# Reading an antibody interface with a carrier domain-containing protein

The target was a carrier domain-containing protein from the Terrabacteria group, possibly a single domain of it.

Target sequence: MTMLGAITKLVREYVDVDDDQLTRDTDPVRDLHLNSYDLMSIIGRLESDLGIEIGERDVRRLVTLGDLDDYIRSKLAA

Starting antibody Fv: VH: EVQLVESGAEVKKPGSSVKVSCKASGGPSSNYEYTWVRQAPGQGLEWVGGFIPFKGTANYAQKFQGRVTITADESTSTAYMELTSLTSEDTAVYYCAREPYFGPPDDSPWGQGTLVTVSS VL: DIQLTQSPSSLSASVGDRVTITCQASQDVNIRLNWYQQKPGKAPNLLIYDASRLQTGVPSRFRGSGSGTDFTFTISSLQPEDIATYYCQQDKSSPDTFGQGTRLEIK

Predicted structure:
Amino acid sequence: MTMLGAITKLVREYVDVDDDQLTRDTDPVRDLHLNSYDLMSIIGRLESDLGIEIGERDVRRLVTLGDLDDYIRSKLAA
Amino acid sequence: EVQLVESGAEVKKPGSSVKVSCKASGGPSSNYEYTWVRQAPGQGLEWVGGFIPFKGTANYAQKFQGRVTITADESTSTAYMELTSLTSEDTAVYYCAREPYFGPPDDSPWGQGTLVTVSS
Amino acid sequence: DIQLTQSPSSLSASVGDRVTITCQASQDVNIRLNWYQQKPGKAPNLLIYDASRLQTGVPSRFRGSGSGTDFTFTISSLQPEDIATYYCQQDKSSPDTFGQGTRLEIK
Repeated sequence: MTMLGAITKLVREYVDVDDDQLTRDTDPVRDLHLNSYDLMSIIGRLESDLGIEIGERDVRRLVTLGDLDDYIRSKLAA
Repeated sequence: EVQLVESGAEVKKPGSSVKVSCKASGGPSSNYEYTWVRQAPGQGLEWVGGFIPFKGTANYAQKFQGRVTITADESTSTAYMELTSLTSEDTAVYYCAREPYFGPPDDSPWGQGTLVTVSS
Repeated sequence: DIQLTQSPSSLSASVGDRVTITCQASQDVNIRLNWYQQKPGKAPNLLIYDASRLQTGVPSRFRGSGSGTDFTFTISSLQPEDIATYYCQQDKSSPDTFGQGTRLEIK
């Protein structure tokens, strides 16, 4: 499963959408209406699942699922 | 479309306190961070602090630690900044601003500013 | 605290000129550097966030670039309505801080 695939799987636990409706360009706040509590939960689960620390201020301005995917992949490459 | 409306100008004596309100249109939301920025006459912008309602946490610039309290009431969509032990150095326009906690700052309005004048 | 130093502190330029303002951070802020425009008597207005991303509704003549400690703000063709003071601001690390401002005038 790709990193984006892992992200979209988690997102679908919080919003009822099909996989093909979730793309790199999807904005979880504006397009999916996820609240901050749900987004914090998703971020926390990614941290736990991947064993990484995700910077809160770094991730706050990431606009799309693709931006989040890119950020996480950069953290894992280090 | 969201507007922030601040309370009216205040004239205060040294040693007193001021509480400025900032009401957002469009109803309550815990998805935002509220910030306060001030500007003394003829001077630049200075960050005072911020408050994140859903986390219940505030952060303040060091020079205001112990004198400032920033809060928000989600039921009325209103943020507040209280500054105590005022001196003439606190004379400034106080702006509130709001931005989404997550995502781009597309809906990040600023209030019109509240002039606080501290004089004897 | 992270200090931001803008250059120049003021400048005058003609309509149509390219205007460049720089901002240097005392510590690495990655891309968490924003640019604001403030006209006299008005609240600041966000133009650029995260170093290079244009805020909705902001004309494309405004551009930002940089990462780390060195950032540049450019107006590709200065317009009369661009008379303002411009500030950089970082929100990488609390407390947020602003540069001292750059006052832009039209010749």

The site combined a charged loop (E56, R57, D58, R60, R61) with a neighboring helix (S36, Y37, L39, M40). Acidic side chains from both antibody chains paired with the loop's arginines, while heavy-chain F54 and F102 lay against the helix.

Antibody residues are marked heavy-chain or light-chain, and unmarked residues are the target's. Numbering runs sequentially along each chain. Every structure and outcome here came from a prediction model, not from an experiment. Each variant was built on and compared with the template, the best design so far.

## Heavy-chain P105D

This CDR-H3 proline rested against R61. With aspartate in its place, predicted binding was weaker, and the antibody could not be placed confidently. An acid might suit arginine, but R61 already had acidic partners, so another may have crowded negative charge together.

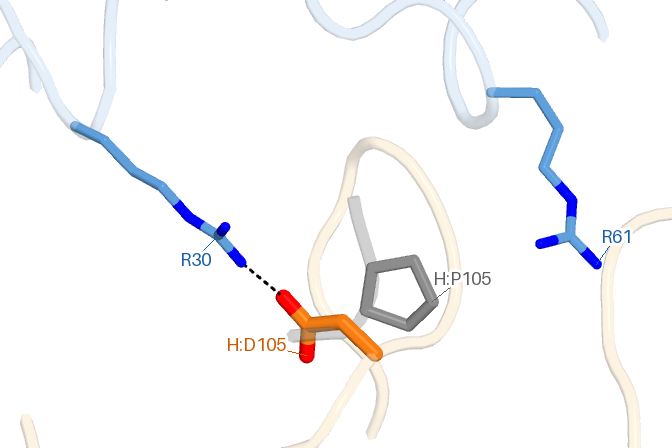
Heavy-chain P105D near R30 and R61, with the old side chain gray, the new one orange and target residues blue. Dashes in these pictures mark polar contacts in a single prediction; the discussion ignores those that don't recur across predictions.

## Heavy-chain E33D and G103P, light-chain D50T

Heavy-chain E33 formed a salt bridge with R60, heavy-chain G103 bonded to its backbone, and light-chain D50 paired with R61. The variant was a poorer predicted binder, with no reliable pose. Any of the changes could have hurt: aspartate has less reach, proline lacks a backbone NH, and threonine is uncharged.

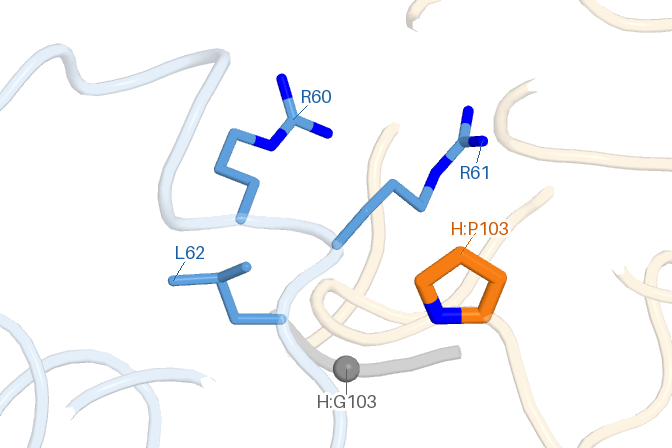
Heavy-chain G103P laid onto the template's pose, beside R60, R61 and L62.

## Heavy-chain E99Y and Y101H

The glutamate paired with R60 and R61, and the original tyrosine contacted E56 and R60. Predicted binding was about the same, so the template stayed. The new tyrosine lay against R60 and hydrogen-bonded to it, the histidine touched V59, and light-chain K92 lost its bridge to D58. Gains and losses may have balanced.

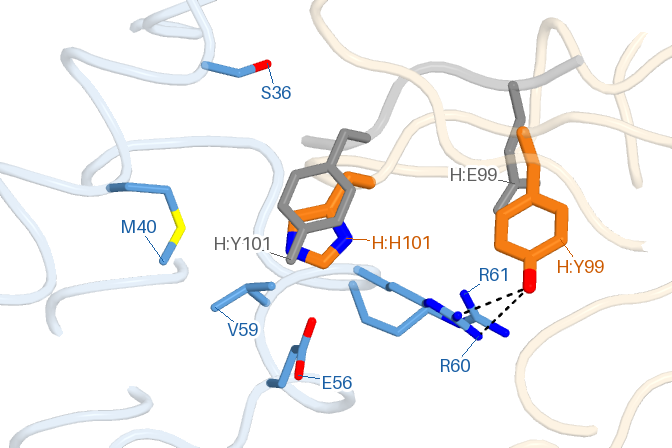
Heavy-chain E99Y and Y101H among E56, V59, R60 and R61.

## Heavy-chain D106V, light-chain D91N

The heavy-chain aspartate paired with R30. The light-chain one paired with R61 and bonded to R57 through its backbone. Predicted binding weakened, and the pose became uncertain. Removing acids that faced arginines was a plausible cause, though neither change was tested alone.

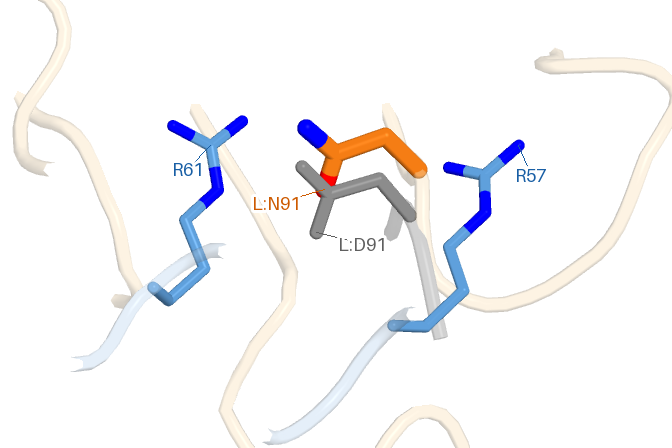
Light-chain D91N with R57 and R61.

## Light-chain D96Y

This CDR-L3 aspartate formed a salt bridge with R57. Tyrosine made a poorer predicted binder. No dependable pose emerged, but the bulky, neutral ring probably could not replace the charge pairing.

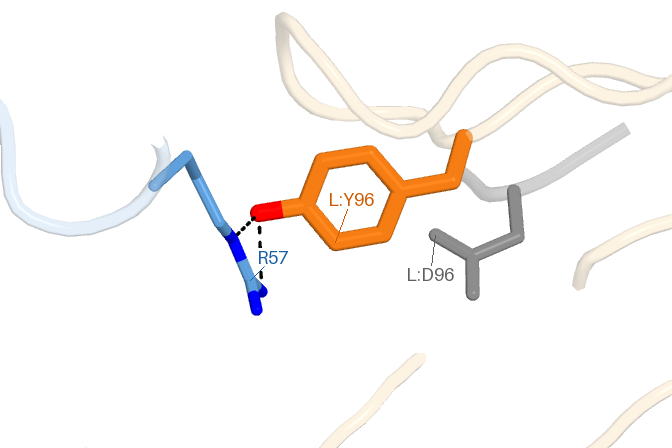
Light-chain D96Y beside R57.

## Heavy-chain F54Y, light-chain S93E

The phenylalanine lay against S36, Y37 and M40, while the serine only grazed R57. Predicted binding was essentially unchanged, and neither change was kept. The tyrosine still met Y37 and M40, suggesting that either ring served here, and the glutamate found no lasting partner.

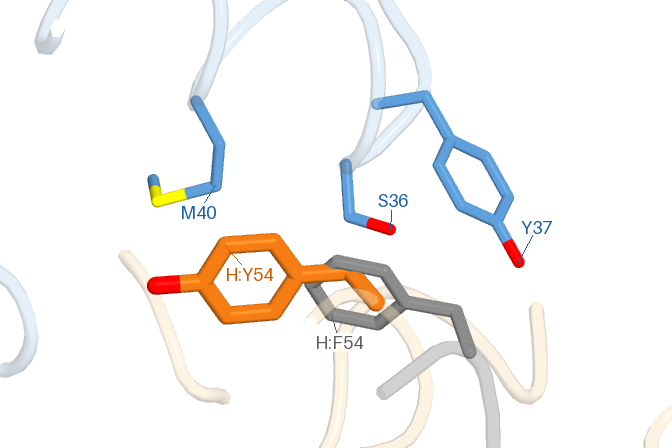
Heavy-chain F54Y with S36, Y37 and M40.

## Heavy-chain S30D and Y101F, light-chain S93E

Heavy-chain S30, in CDR-H1, had no stable contact. Heavy-chain Y101 touched and hydrogen-bonded to E56 and R60, and light-chain S93 brushed R57. This variant was a better predicted binder and became the template.

The aspartate bonded to the side chain and backbone of S36, while heavy-chain N31 lost a bond to that serine. The phenylalanine lay against E56, V59 and R60, and the glutamate hardly reached R57. Aspartate often suits the exposed backbone NH groups at the start of a helix, which may have helped, but the changes shared the credit.

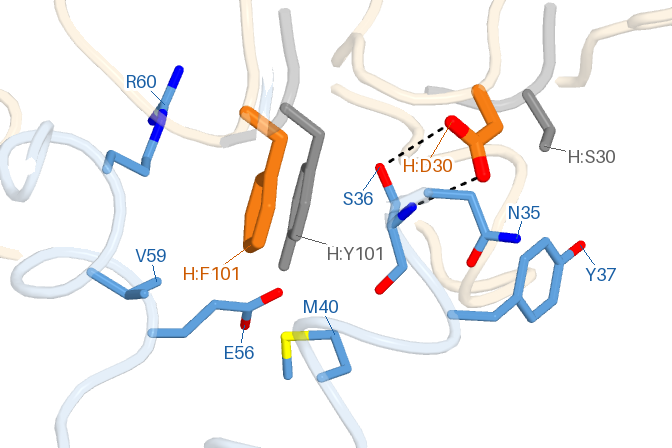
Heavy-chain S30D and Y101F with S36, E56, V59 and R60.

## Heavy-chain P104R

This CDR-H3 proline sat against V63. Arginine gave stronger predicted binding and was carried forward. It kept the V63 contact but brought its positive charge near R30, so the contacts did not explain the gain. Removing proline's backbone constraint may have let the loop settle differently.

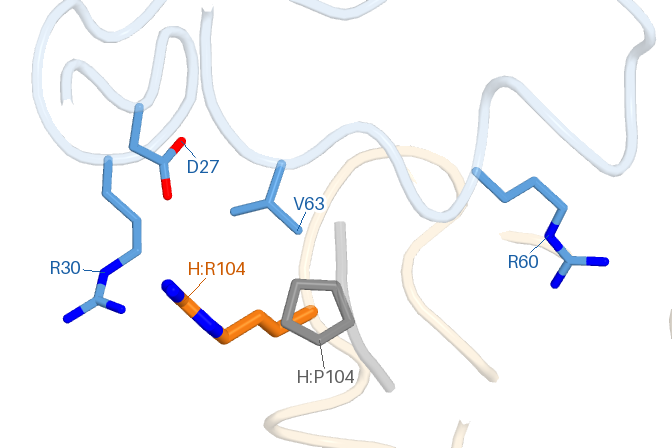
Heavy-chain P104R near D27, R30, R60 and V63.

## Heavy-chain E99Y and P105D

The glutamate bridged to R60 and R61, while the proline by now had no consistent contact. The pair made a better predicted binder, and both entered the template.

The tyrosine rested on R60, and the aspartate formed a salt bridge with R61. The same aspartate had weakened predicted binding in the starting design. Perhaps removing one acid near R61 made room for another, although the intervening changes could also have mattered.

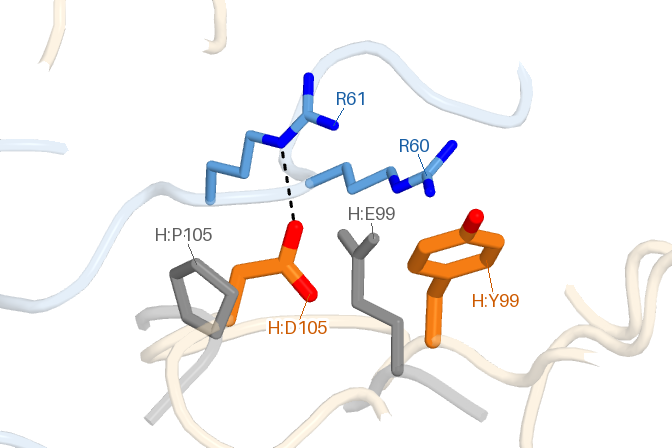
Heavy-chain E99Y and P105D with R60 and R61.

## Heavy-chain F54Y and K55Y

In this template, the CDR-H2 phenylalanine lay against M40, I43, G55 and E56. The lysine paired with E47 and bonded to the backbone of I54. Predicted binding was far weaker, with no trustworthy pose. Losing the lysine's charge was a likely cause, but the ring's surroundings had also changed, so the previously tolerated hydroxyl may no longer have fit.

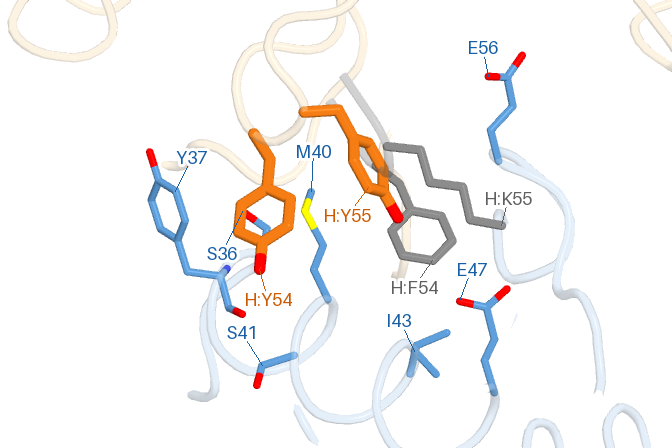
Heavy-chain F54Y and K55Y laid onto the template's pose, near M40, I43, E47 and E56.

## Heavy-chain P28T, P53L and R104P

Heavy-chain P28 had no regular partner, heavy-chain P53 touched M40, and the arginine lay on V63 near R30. The result was a much poorer predicted binder. Neither threonine nor leucine engaged the target, while the restored proline kept V63. Heavy-chain I52, F54 and T57 lost contacts with E56 or R57, suggesting that CDR-H2 had been unseated.

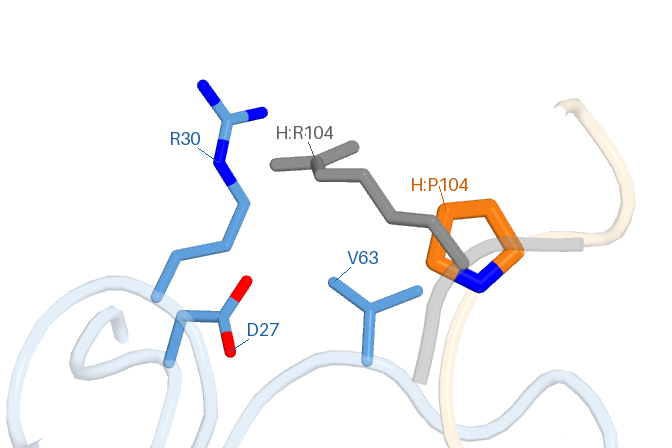
Heavy-chain R104P with D27, R30 and V63.

## Heavy-chain Y99G, light-chain S94I

The tyrosine rested on R60, and the serine skimmed R57. Predicted binding became much weaker. Isoleucine gained packing against R57, but glycine offered R60 nothing, and CDR-H2 lost contacts with M40, I43 and R57. Removing the ring may have left a gap or loosened CDR-H3.

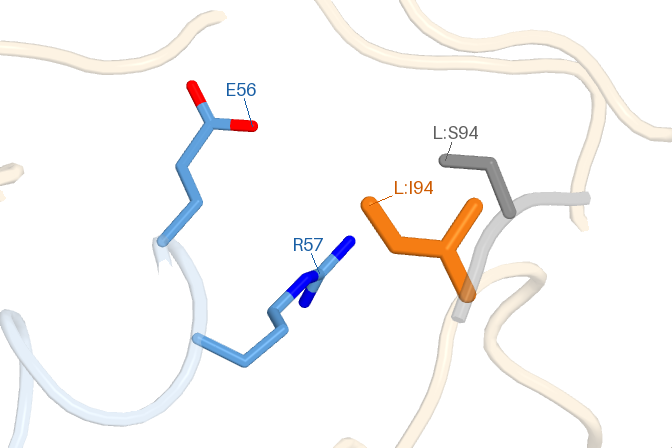
Light-chain S94I beside E56 and R57.

## Heavy-chain S108H

This CDR-H3 serine made no sustained contact with the target. With histidine, the antibody was a far poorer predicted binder. Histidine made none either, so direct contacts offered no explanation. Its bulk may have disturbed the loop's shape.

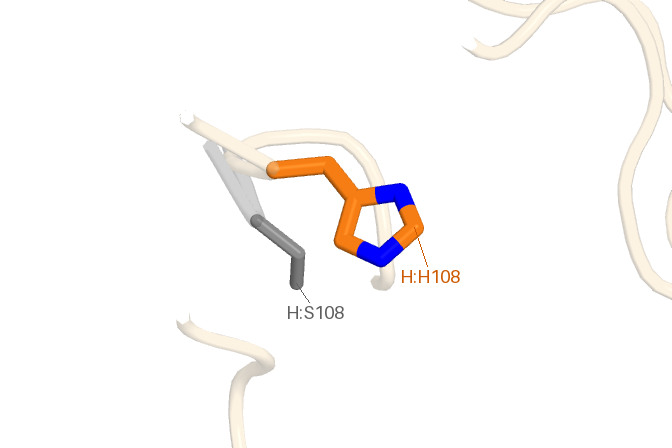
Heavy-chain S108H, with no target residue close enough to draw.

## Heavy-chain K55R and D105E, light-chain R32Y

The lysine held E47 and I54, and the aspartate paired with R61. Light-chain R32 bonded to the backbone of R57 and sat near R61. Predicted binding was far weaker.

The new arginine touched E56 instead, the glutamate had no steady partner, and the tyrosine met D58 and R61. Heavy-chain D30 also lost its hold on S36. Preserving charge did not preserve the salt bridges, perhaps because side-chain geometry mattered or the tyrosine moved the interface.

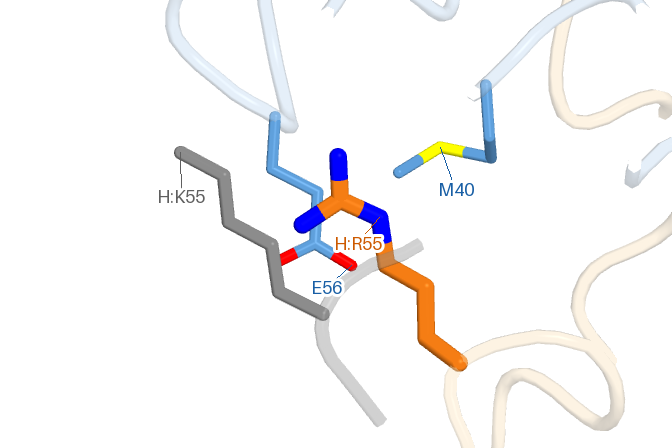
Heavy-chain K55R near M40 and E56, with the template laid onto the variant's pose.

## Heavy-chain P53L, Y99I and R104P

The original side chains lay against M40, R60 and V63, respectively. Replacing them gave a much poorer predicted binder. Leucine and isoleucine made no lasting contacts, proline touched R30 and V63, and heavy-chain F54 left I43 and E56. Lost packing probably contributed, though no single change could be blamed.

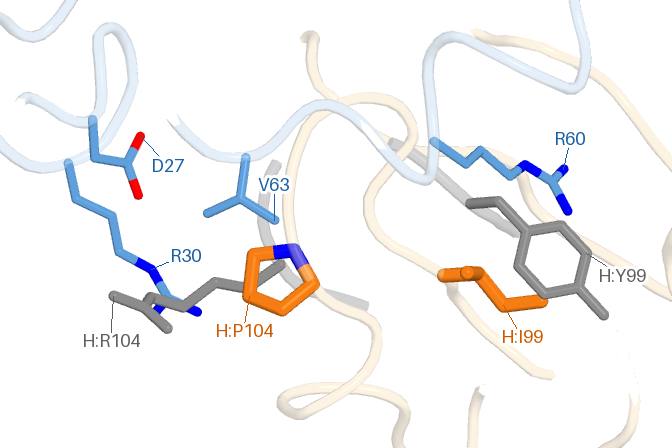
Heavy-chain Y99I and R104P with D27, R30, R60 and V63.

## Heavy-chain K55L

This change alone replaced the lysine that held E47 and the backbone of I54. Predicted binding was much weaker. Leucine found no stable partner and the pose shifted, bringing heavy-chain F54 against S36. The lysine probably anchored CDR-H2, consistent with the variants carrying tyrosine or arginine there.

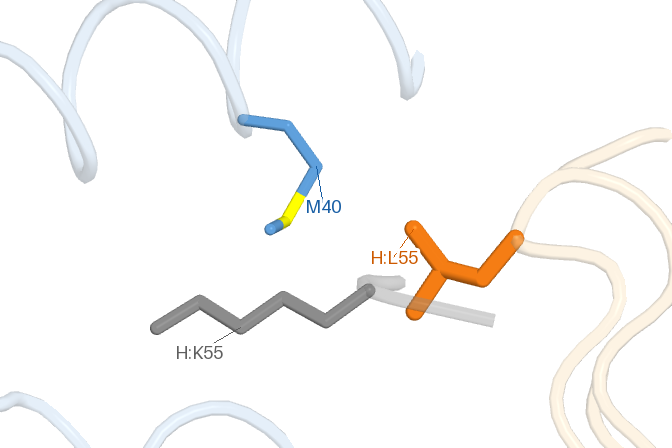
Heavy-chain K55L near M40, with the template laid onto the variant's pose.

## The resulting design

The best design carried heavy-chain S30D, E99Y, Y101F, P104R and P105D, plus light-chain S93E. It was a far better predicted binder than the start, with an interface modelled at moderate confidence.

Final sequences: VH: EVQLVESGAEVKKPGSSVKVSCKASGGPSDNYEYTWVRQAPGQGLEWVGGFIPFKGTANYAQKFQGRVTITADESTSTAYMELTSLTSEDTAVYYCARYPFFGRDDDSPWGQGTLVTVSS VL: DIQLTQSPSSLSASVGDRVTITCQASQDVNIRLNWYQQKPGKAPNLLIYDASRLQTGVPSRFRGSGSGTDFTFTISSLQPEDIATYYCQQDKESPDTFGQGTRLEIK

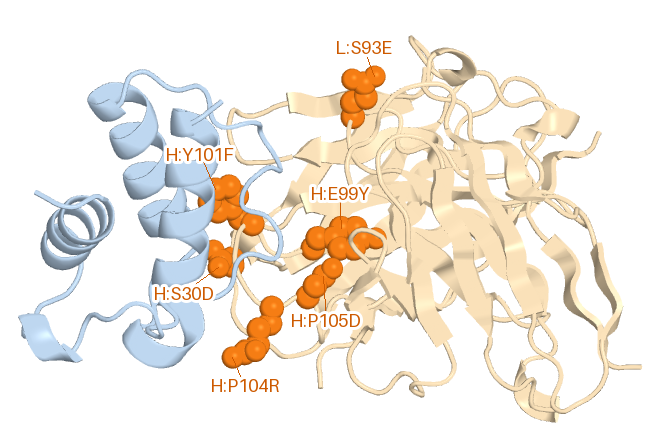
The whole complex, with the target pale blue, the antibody pale orange and changed side chains as orange spheres.

## What this target wants from a binder

The predictions favored acids around R57, R60 and R61, supplied by heavy-chain E33 and D105 and light-chain D50, D91 and D96. Placement seemed to matter more than total charge, since the best design had an aromatic ring at heavy-chain position 99, against R60.

They also favored nonpolar rings at heavy-chain positions 54, 101 and 102, together covering L39, M40, I43, V59 and L62. Around that patch, heavy-chain D30 bonded to S36, heavy-chain K55 paired with E47, and heavy-chain G103 met the backbone of L62. Arginine was preferred to proline at heavy-chain position 104.

Single changes argued against leucine at heavy-chain position 55, histidine at heavy-chain position 108 and tyrosine at light-chain position 96. Combined changes argued, less directly, against neutralizing acids such as light-chain D50 and D91, or giving up the packing of heavy-chain P53 and Y99.